User: The target is an isochorismatase-like domain-containing protein: MEHRALIIVDMLNDFITPGGALYFESGRHIIPFVKSELEKARVQKDLIVFLCDNHKKNDLEFRRFPEHCVTGTWGANIVGELWPDTQAWRSGGSFEYIINKQRYSGFFNTSLHILMKHLSVPGGATEVEVVGVCTSICVMDTVGGLANRDYGIVVPRLGVADFDNHAHEFSLKRMEKLYGAKIV

The starting minibinder is: MEETEEEEEKRQKNQNIINEFELKFLKKLAEKLGEEENVEDAAEKLDEETAKEYIEELKKLLKKLQ

All structures and binding effects here are computed, not measured.

How is predicted binding affected by A43V+Y54H+K63L? The binder's Ala43 and Tyr54 rest against target Ile114, and its Lys63 against target Trp89 and Arg90.

Reply: Very negatively, by prediction. The mutant has no reliable placement on the target. Histidine may cover the nonpolar Ile114 less well than tyrosine, but the three mutations cannot be judged separately.

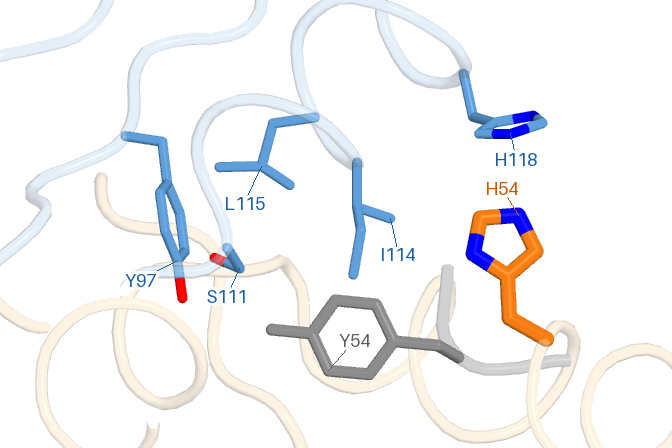
Y54H overlaid on the earlier pose, with the old side chain gray, the new one orange, and target residues including Ser111 and Ile114 blue. Each close-up shows one of several predicted models, with close polar atoms joined by dashes; the description keeps to bonds found in a majority of the models.

User: Is E48L+I55W+L58M harmful or helpful? In binder helix 3, Glu48 grazes target His118, Ile55 meets target His118 and Leu119, and Leu58 meets target Tyr97.

Reply: Harmful, the prediction says. No clear binding mode emerges. Tryptophan may be too bulky for the space Ile55 fills.

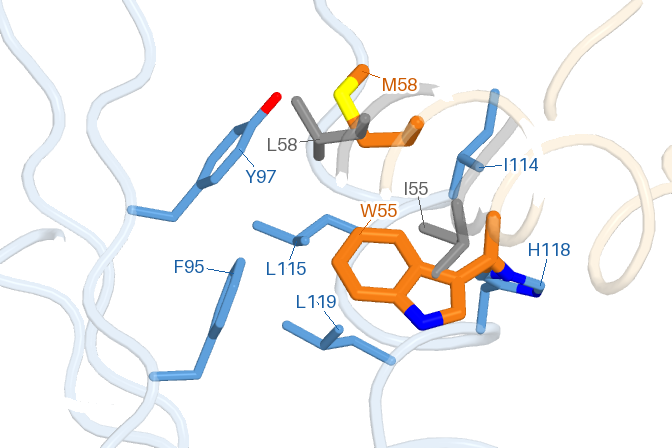
I55W and L58M near target Tyr97, His118 and Leu119.

User: Is I55Q+L62Q predicted to bind more tightly or more loosely? Ile55 lies against target His118 and Leu119, while Leu62 touches target Trp89 and Phe95 and hydrogen-bonds through its backbone to target Gln87.

Reply: More loosely, as modelled, and its position is uncertain. Both mutations put polar amides where hydrocarbon met a largely nonpolar surface, which probably makes burial less favorable.

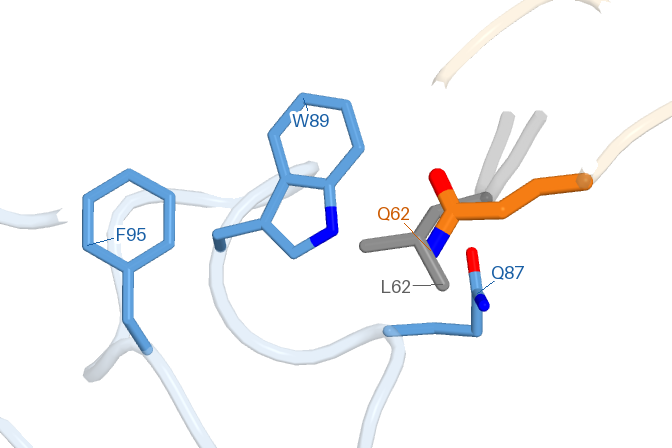
L62Q beside target Gln87, Trp89 and Phe95.

User: Explain briefly how M1Q+E35Y changes computed binding. Both binder residues sit in loops without lasting target contact.

Reply: It erodes predicted binding. No dependable pose results, and the contacts do not explain why.

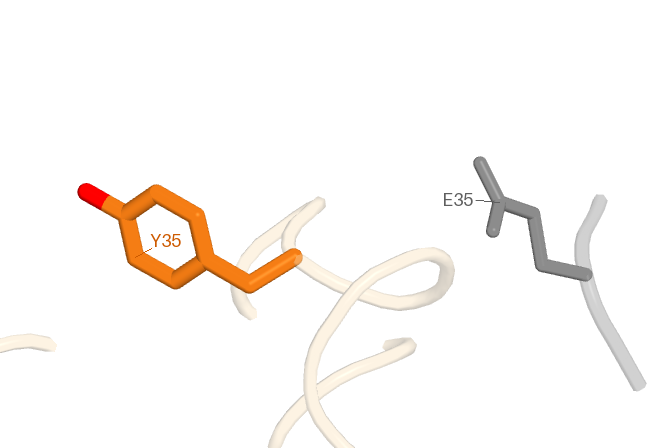
E35Y overlaid on the earlier pose, with no target residue close enough to draw.

User: Give a verdict on I18M+E44Q+Q66Y: is predicted binding tighter, looser or the same? Ile18 in helix 1 touches target Tyr97. Glu44 in helix 2 meets target His113 and forms a salt bridge with target Arg149. Terminal Gln66 brushes target Gln87 and Arg90.

Reply: Much looser, by prediction, with no trustworthy placement. Neutral glutamine cannot keep the salt bridge, which may contribute.

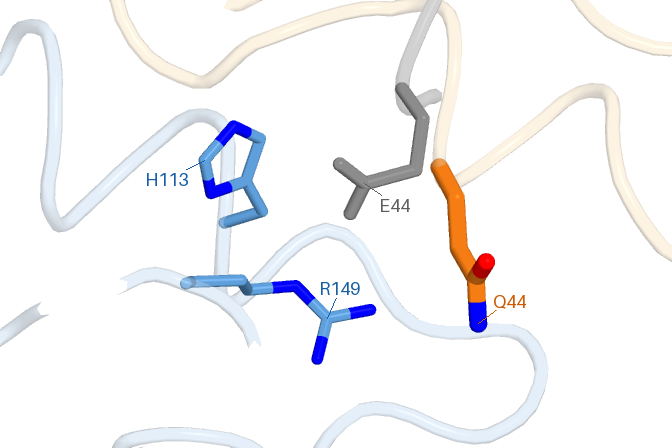
E44Q overlaid on the earlier pose, near target His113 and Arg149.

User: How is modelled binding affected by V39I+E56K? Val39 in helix 2 touches target Asn109, and Glu56 in helix 3 has no regular partner on the target.

Reply: Positively, in the model, so this mutant replaces the start as the incumbent. Ile39 still meets target Asn109, Lys56 stays off the interface, and binder Leu62 gains contact with target Tyr97. Either a snugger fit from the extra carbon or the altered surface charge could be responsible.

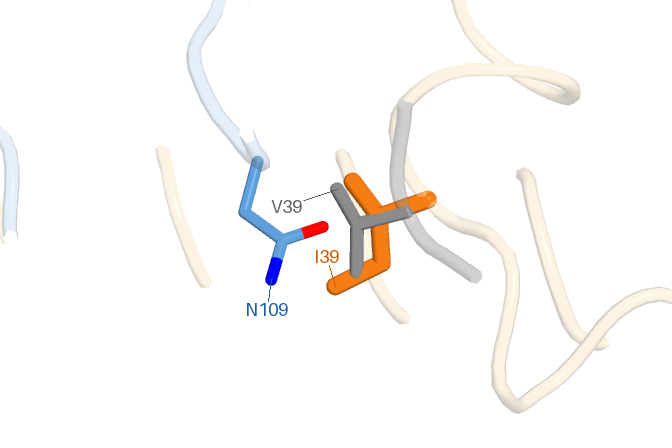
V39I beside target Asn109.

User: Is A43V+L46I harmful or helpful? Ala43 in helix 2 and Leu46 in the following loop both touch target Ile114.

Reply: Very helpful, by prediction, and both mutations carry forward. Val43 reaches target His113 as well as Ile114, and Ile46 keeps the old contact, though binder Leu62 leaves target Tyr97. These branched side chains plausibly fit the patch more closely. A43V was also in the first mutant, so that loss probably reflects its companions or the different background.

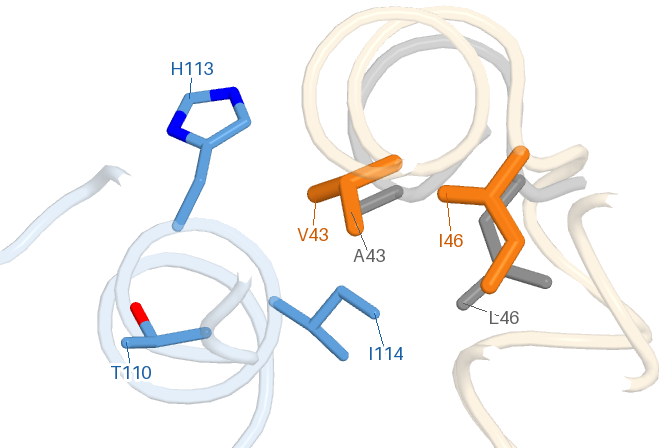
A43V and L46I near target Thr110, His113 and Ile114.

User: Is E22Q+K59E predicted to bind more tightly or more loosely than the incumbent? Glu22 in helix 1 hydrogen-bonds to target Tyr97 and Ser111, and Lys59 in helix 3 lies on target Trp89 and Phe95.

Reply: Neither; predicted binding is about equal, and the incumbent stays. Gln22 bonds instead to the target backbone at Ile98 and Asn100. Glu59 keeps target Phe95 and bonds to target Tyr97. Contacts also shift elsewhere, so gains and losses may cancel.

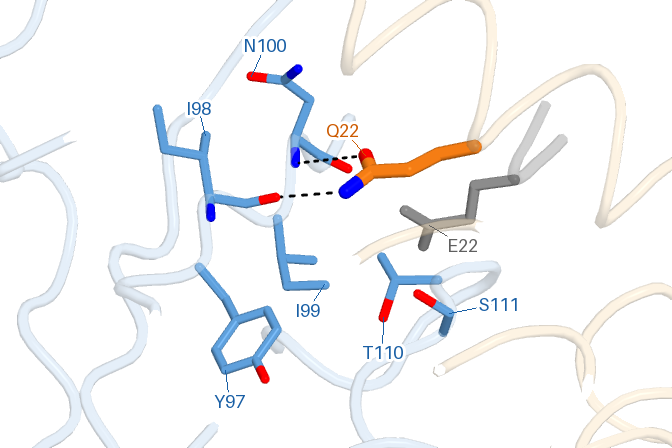
E22Q among target Tyr97, Ile98, Asn100 and Ser111.

User: Explain how E40Y+L58I changes predicted binding. Glu40 in helix 2 touches target Phe107 and pairs with target Arg149, while Leu58 meets target Tyr97.

Reply: It sharply erodes computed binding, leaving the pose unresolved. Tyrosine lacks the negative charge that complements Arg149, a plausible cause, though L58I may contribute.

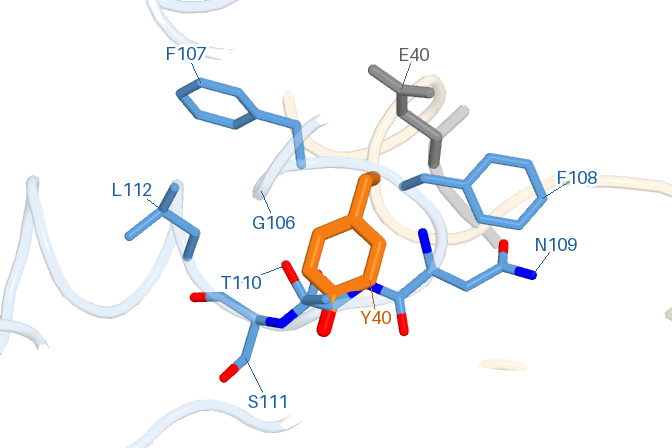
E40Y overlaid on the earlier pose, near target Phe107, Phe108 and Asn109.

User: What is the verdict on E22S+L58V+L62A? Glu22 bonds to target Tyr97 and Ser111, Leu58 touches that same tyrosine, and Leu62 contacts target Gln87, Trp89 and Phe95.

Reply: Predicted binding is far looser. Ser22 only skims target Ser111, Val58 meets target Phe95 and Tyr97, and Ala62 keeps just target Phe95. Despite some new contacts elsewhere, binder Glu40 loses its salt bridge. The shorter side chains probably leave the interface underfilled.

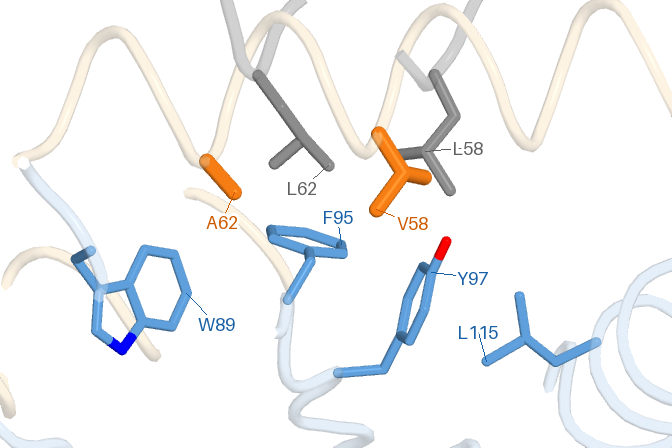
L62A and L58V near target Trp89, Phe95 and Tyr97.

User: How is computed binding affected by F25V+I39T? Phe25 in helix 1 grazes target Ile114, and Ile39 rests on target Asn109.

Reply: Very negatively, by prediction, and the binder finds no convincing position. Both mutations remove nonpolar bulk, which may support the binder's own helices as well as the interface.

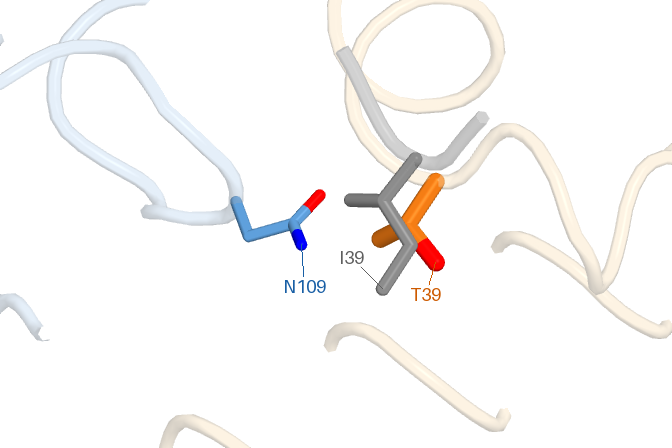
I39T beside target Asn109.

User: Is M1F+Q15W harmful or helpful? Met1 brushes target Trp83, and Gln15 in helix 1 touches target Ile98.

Reply: Harmful, as computed. Phe1 makes no lasting contact, while Trp15 still meets target Ile98. Binder Gln66 gains a hydrogen bond to target Arg90, but binder Ile55 loses target His118. The large ring may shift how the binder sits.

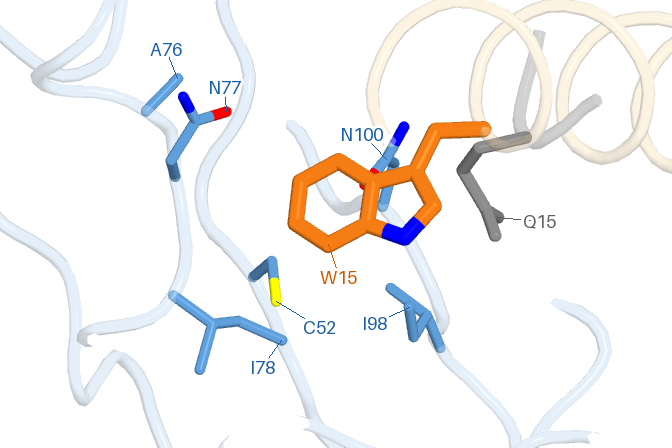
Q15W near target Ile78, Ile98 and Asn100.

User: Is E40L+L62W expected to bind more tightly or more loosely? Glu40 engages target Phe107 and Arg149, and Leu62 engages target Gln87, Trp89 and Phe95.

Reply: Much more loosely, by prediction, with no settled pose. Losing Glu40's charge again accompanies a large drop, although tryptophan could also crowd the target's aromatic rings.

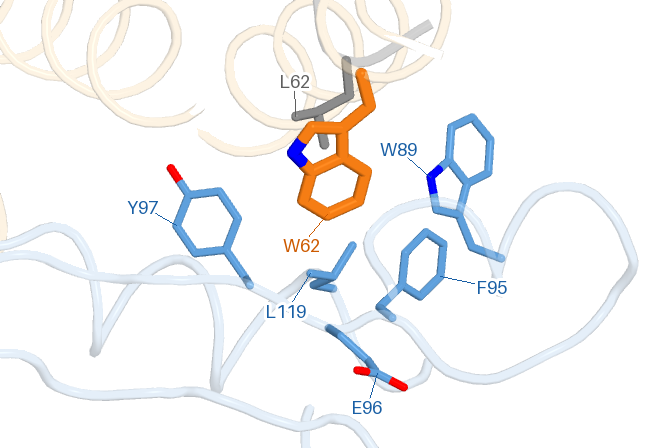
L62W near target Trp89, Phe95 and Tyr97.

User: Explain how E3L+N14I+L58Q changes modelled binding. Glu3 in the opening loop touches target Trp83, Asn14 in helix 1 has no consistent contact, and Leu58 meets target Tyr97.

Reply: It boosts predicted binding, giving a new incumbent. Leu3 moves to target Gly80, Ile14 lies against target Trp83 and Trp89, and Gln58 keeps target Tyr97. Binder Met1 and Glu8 gain hydrogen bonds to target Glu81 and Trp74, respectively, while binder Ile18 and Glu22 let go of target Tyr97. Covering the tryptophans with isoleucine is a likely benefit, though no mutant isolates it.

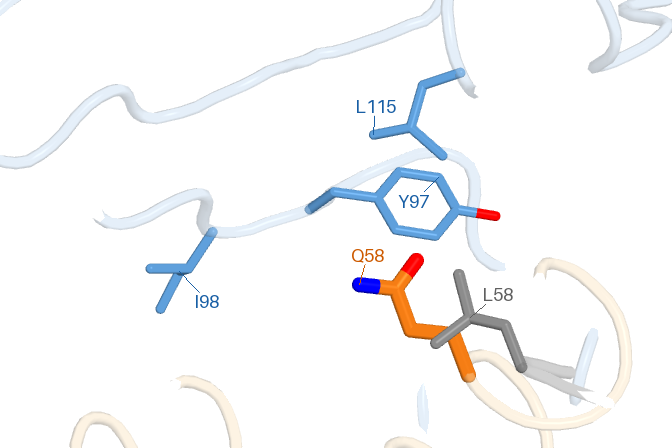
L58Q near target Tyr97, Ile98 and Leu115.

User: Give a verdict on Q15K+K59E. Gln15 now touches target Ile78 and Trp83, with hydrogen bonds to target Ile78 and Asn100. Lys59 only skims the target around Phe95.

Reply: Far looser, in the prediction, with no reliable arrangement. Placing lysine's charge among nonpolar groups may be costly. K59E appeared earlier in a neutral mutant, which points toward Q15K, but the background has since changed.

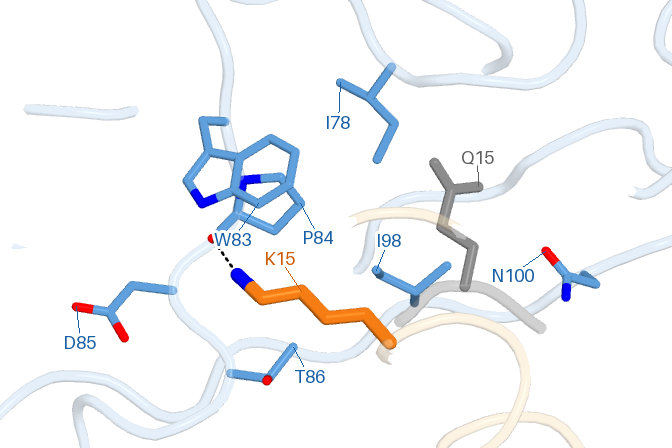
Q15K near target Ile78, Trp83 and Asn100.

User: How is predicted binding affected by E22Q+L23Q? Glu22 hydrogen-bonds to target Ser111, and its helix neighbor Leu23 has no persistent target contact.

Reply: Positively, as modelled, and this becomes the incumbent. Gln22 bonds to the backbone of target Ile98 and Gln23 brushes target Asn109, while binder Arg11 and Asn19 lose hydrogen bonds to target Gly80 and Asn100, respectively. Unlike glutamate, glutamine can donate a hydrogen bond to a backbone carbonyl. Yet E22Q was neutral alongside K59E, so the gain may depend on its partner or the background.

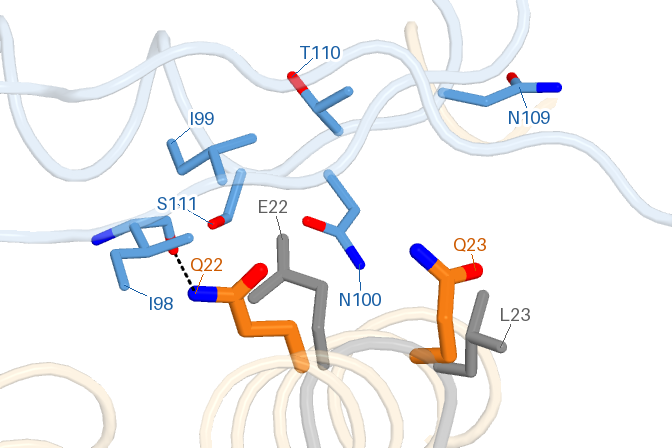
E22Q and L23Q near target Ile98, Asn109 and Ser111.

User: Is I39S+E44S harmful or helpful? Ile39 touches target Asn109, and Glu44 engages target His113 and Arg149.

Reply: Harmful, by prediction. Ser39 stays on target Asn109 and adds hydrogen bonds to it, but Ser44 loses steady contact. The new bonds apparently cannot repay the lost salt bridge and bulk.

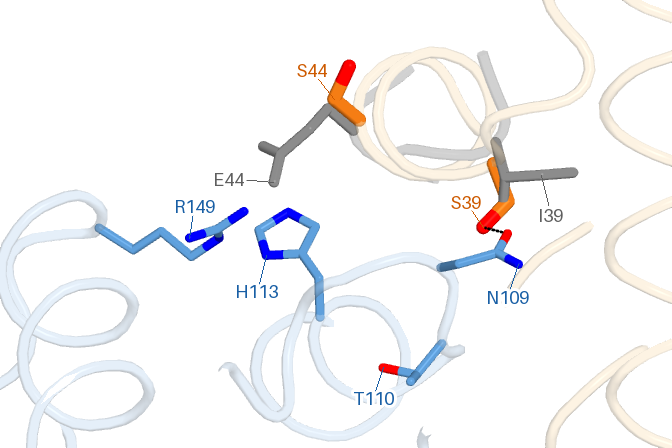
I39S and E44S near target Asn109, His113 and Arg149.

User: Which design is best overall?

Reply: The incumbent, carrying E3L+N14I+E22Q+L23Q+V39I+A43V+L46I+E56K+L58Q. It has a confidently modelled interface and is predicted to bind far better than the start.

Its sequence is: MELTEEEEEKRQKIQNIINEFQQKFLKKLAEKLGEEENIEDAVEKIDEETAKEYIKEQKKLLKKLQ

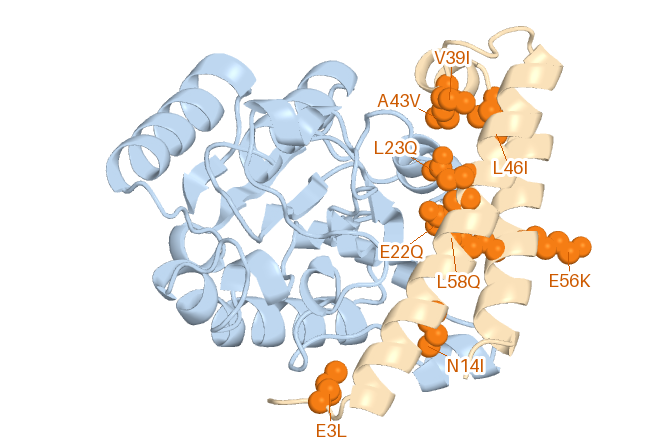
The final complex, with the target pale blue, the binder pale orange, and side chains that differ from the start as orange spheres.

User: What does this target want from a binder?

Reply: The predictions favor medium-sized nonpolar side chains on its hydrophobic patches: binder Val43 and Ile46 on target Ile114, binder Ile55 by target His118 and Leu119, and binder Ile14 and Leu62 around target Trp89. They also favor keeping binder Phe25 and Tyr54 on target Ile114, and binder Ile39 on target Asn109.

Among polar binder residues, they favor Glu40 and Glu44 paired with target Arg149, Gln15 beside target Trp83, and Gln22 reaching the target backbone. Glutamine is also accommodated at binder position 58.

They argue against removing either of those glutamates, putting tryptophan at binder positions 15, 55 or 62 or lysine at 15, and using small or polar residues at 39 or 62. Since every mutant combines mutations, each single-position preference remains an inference.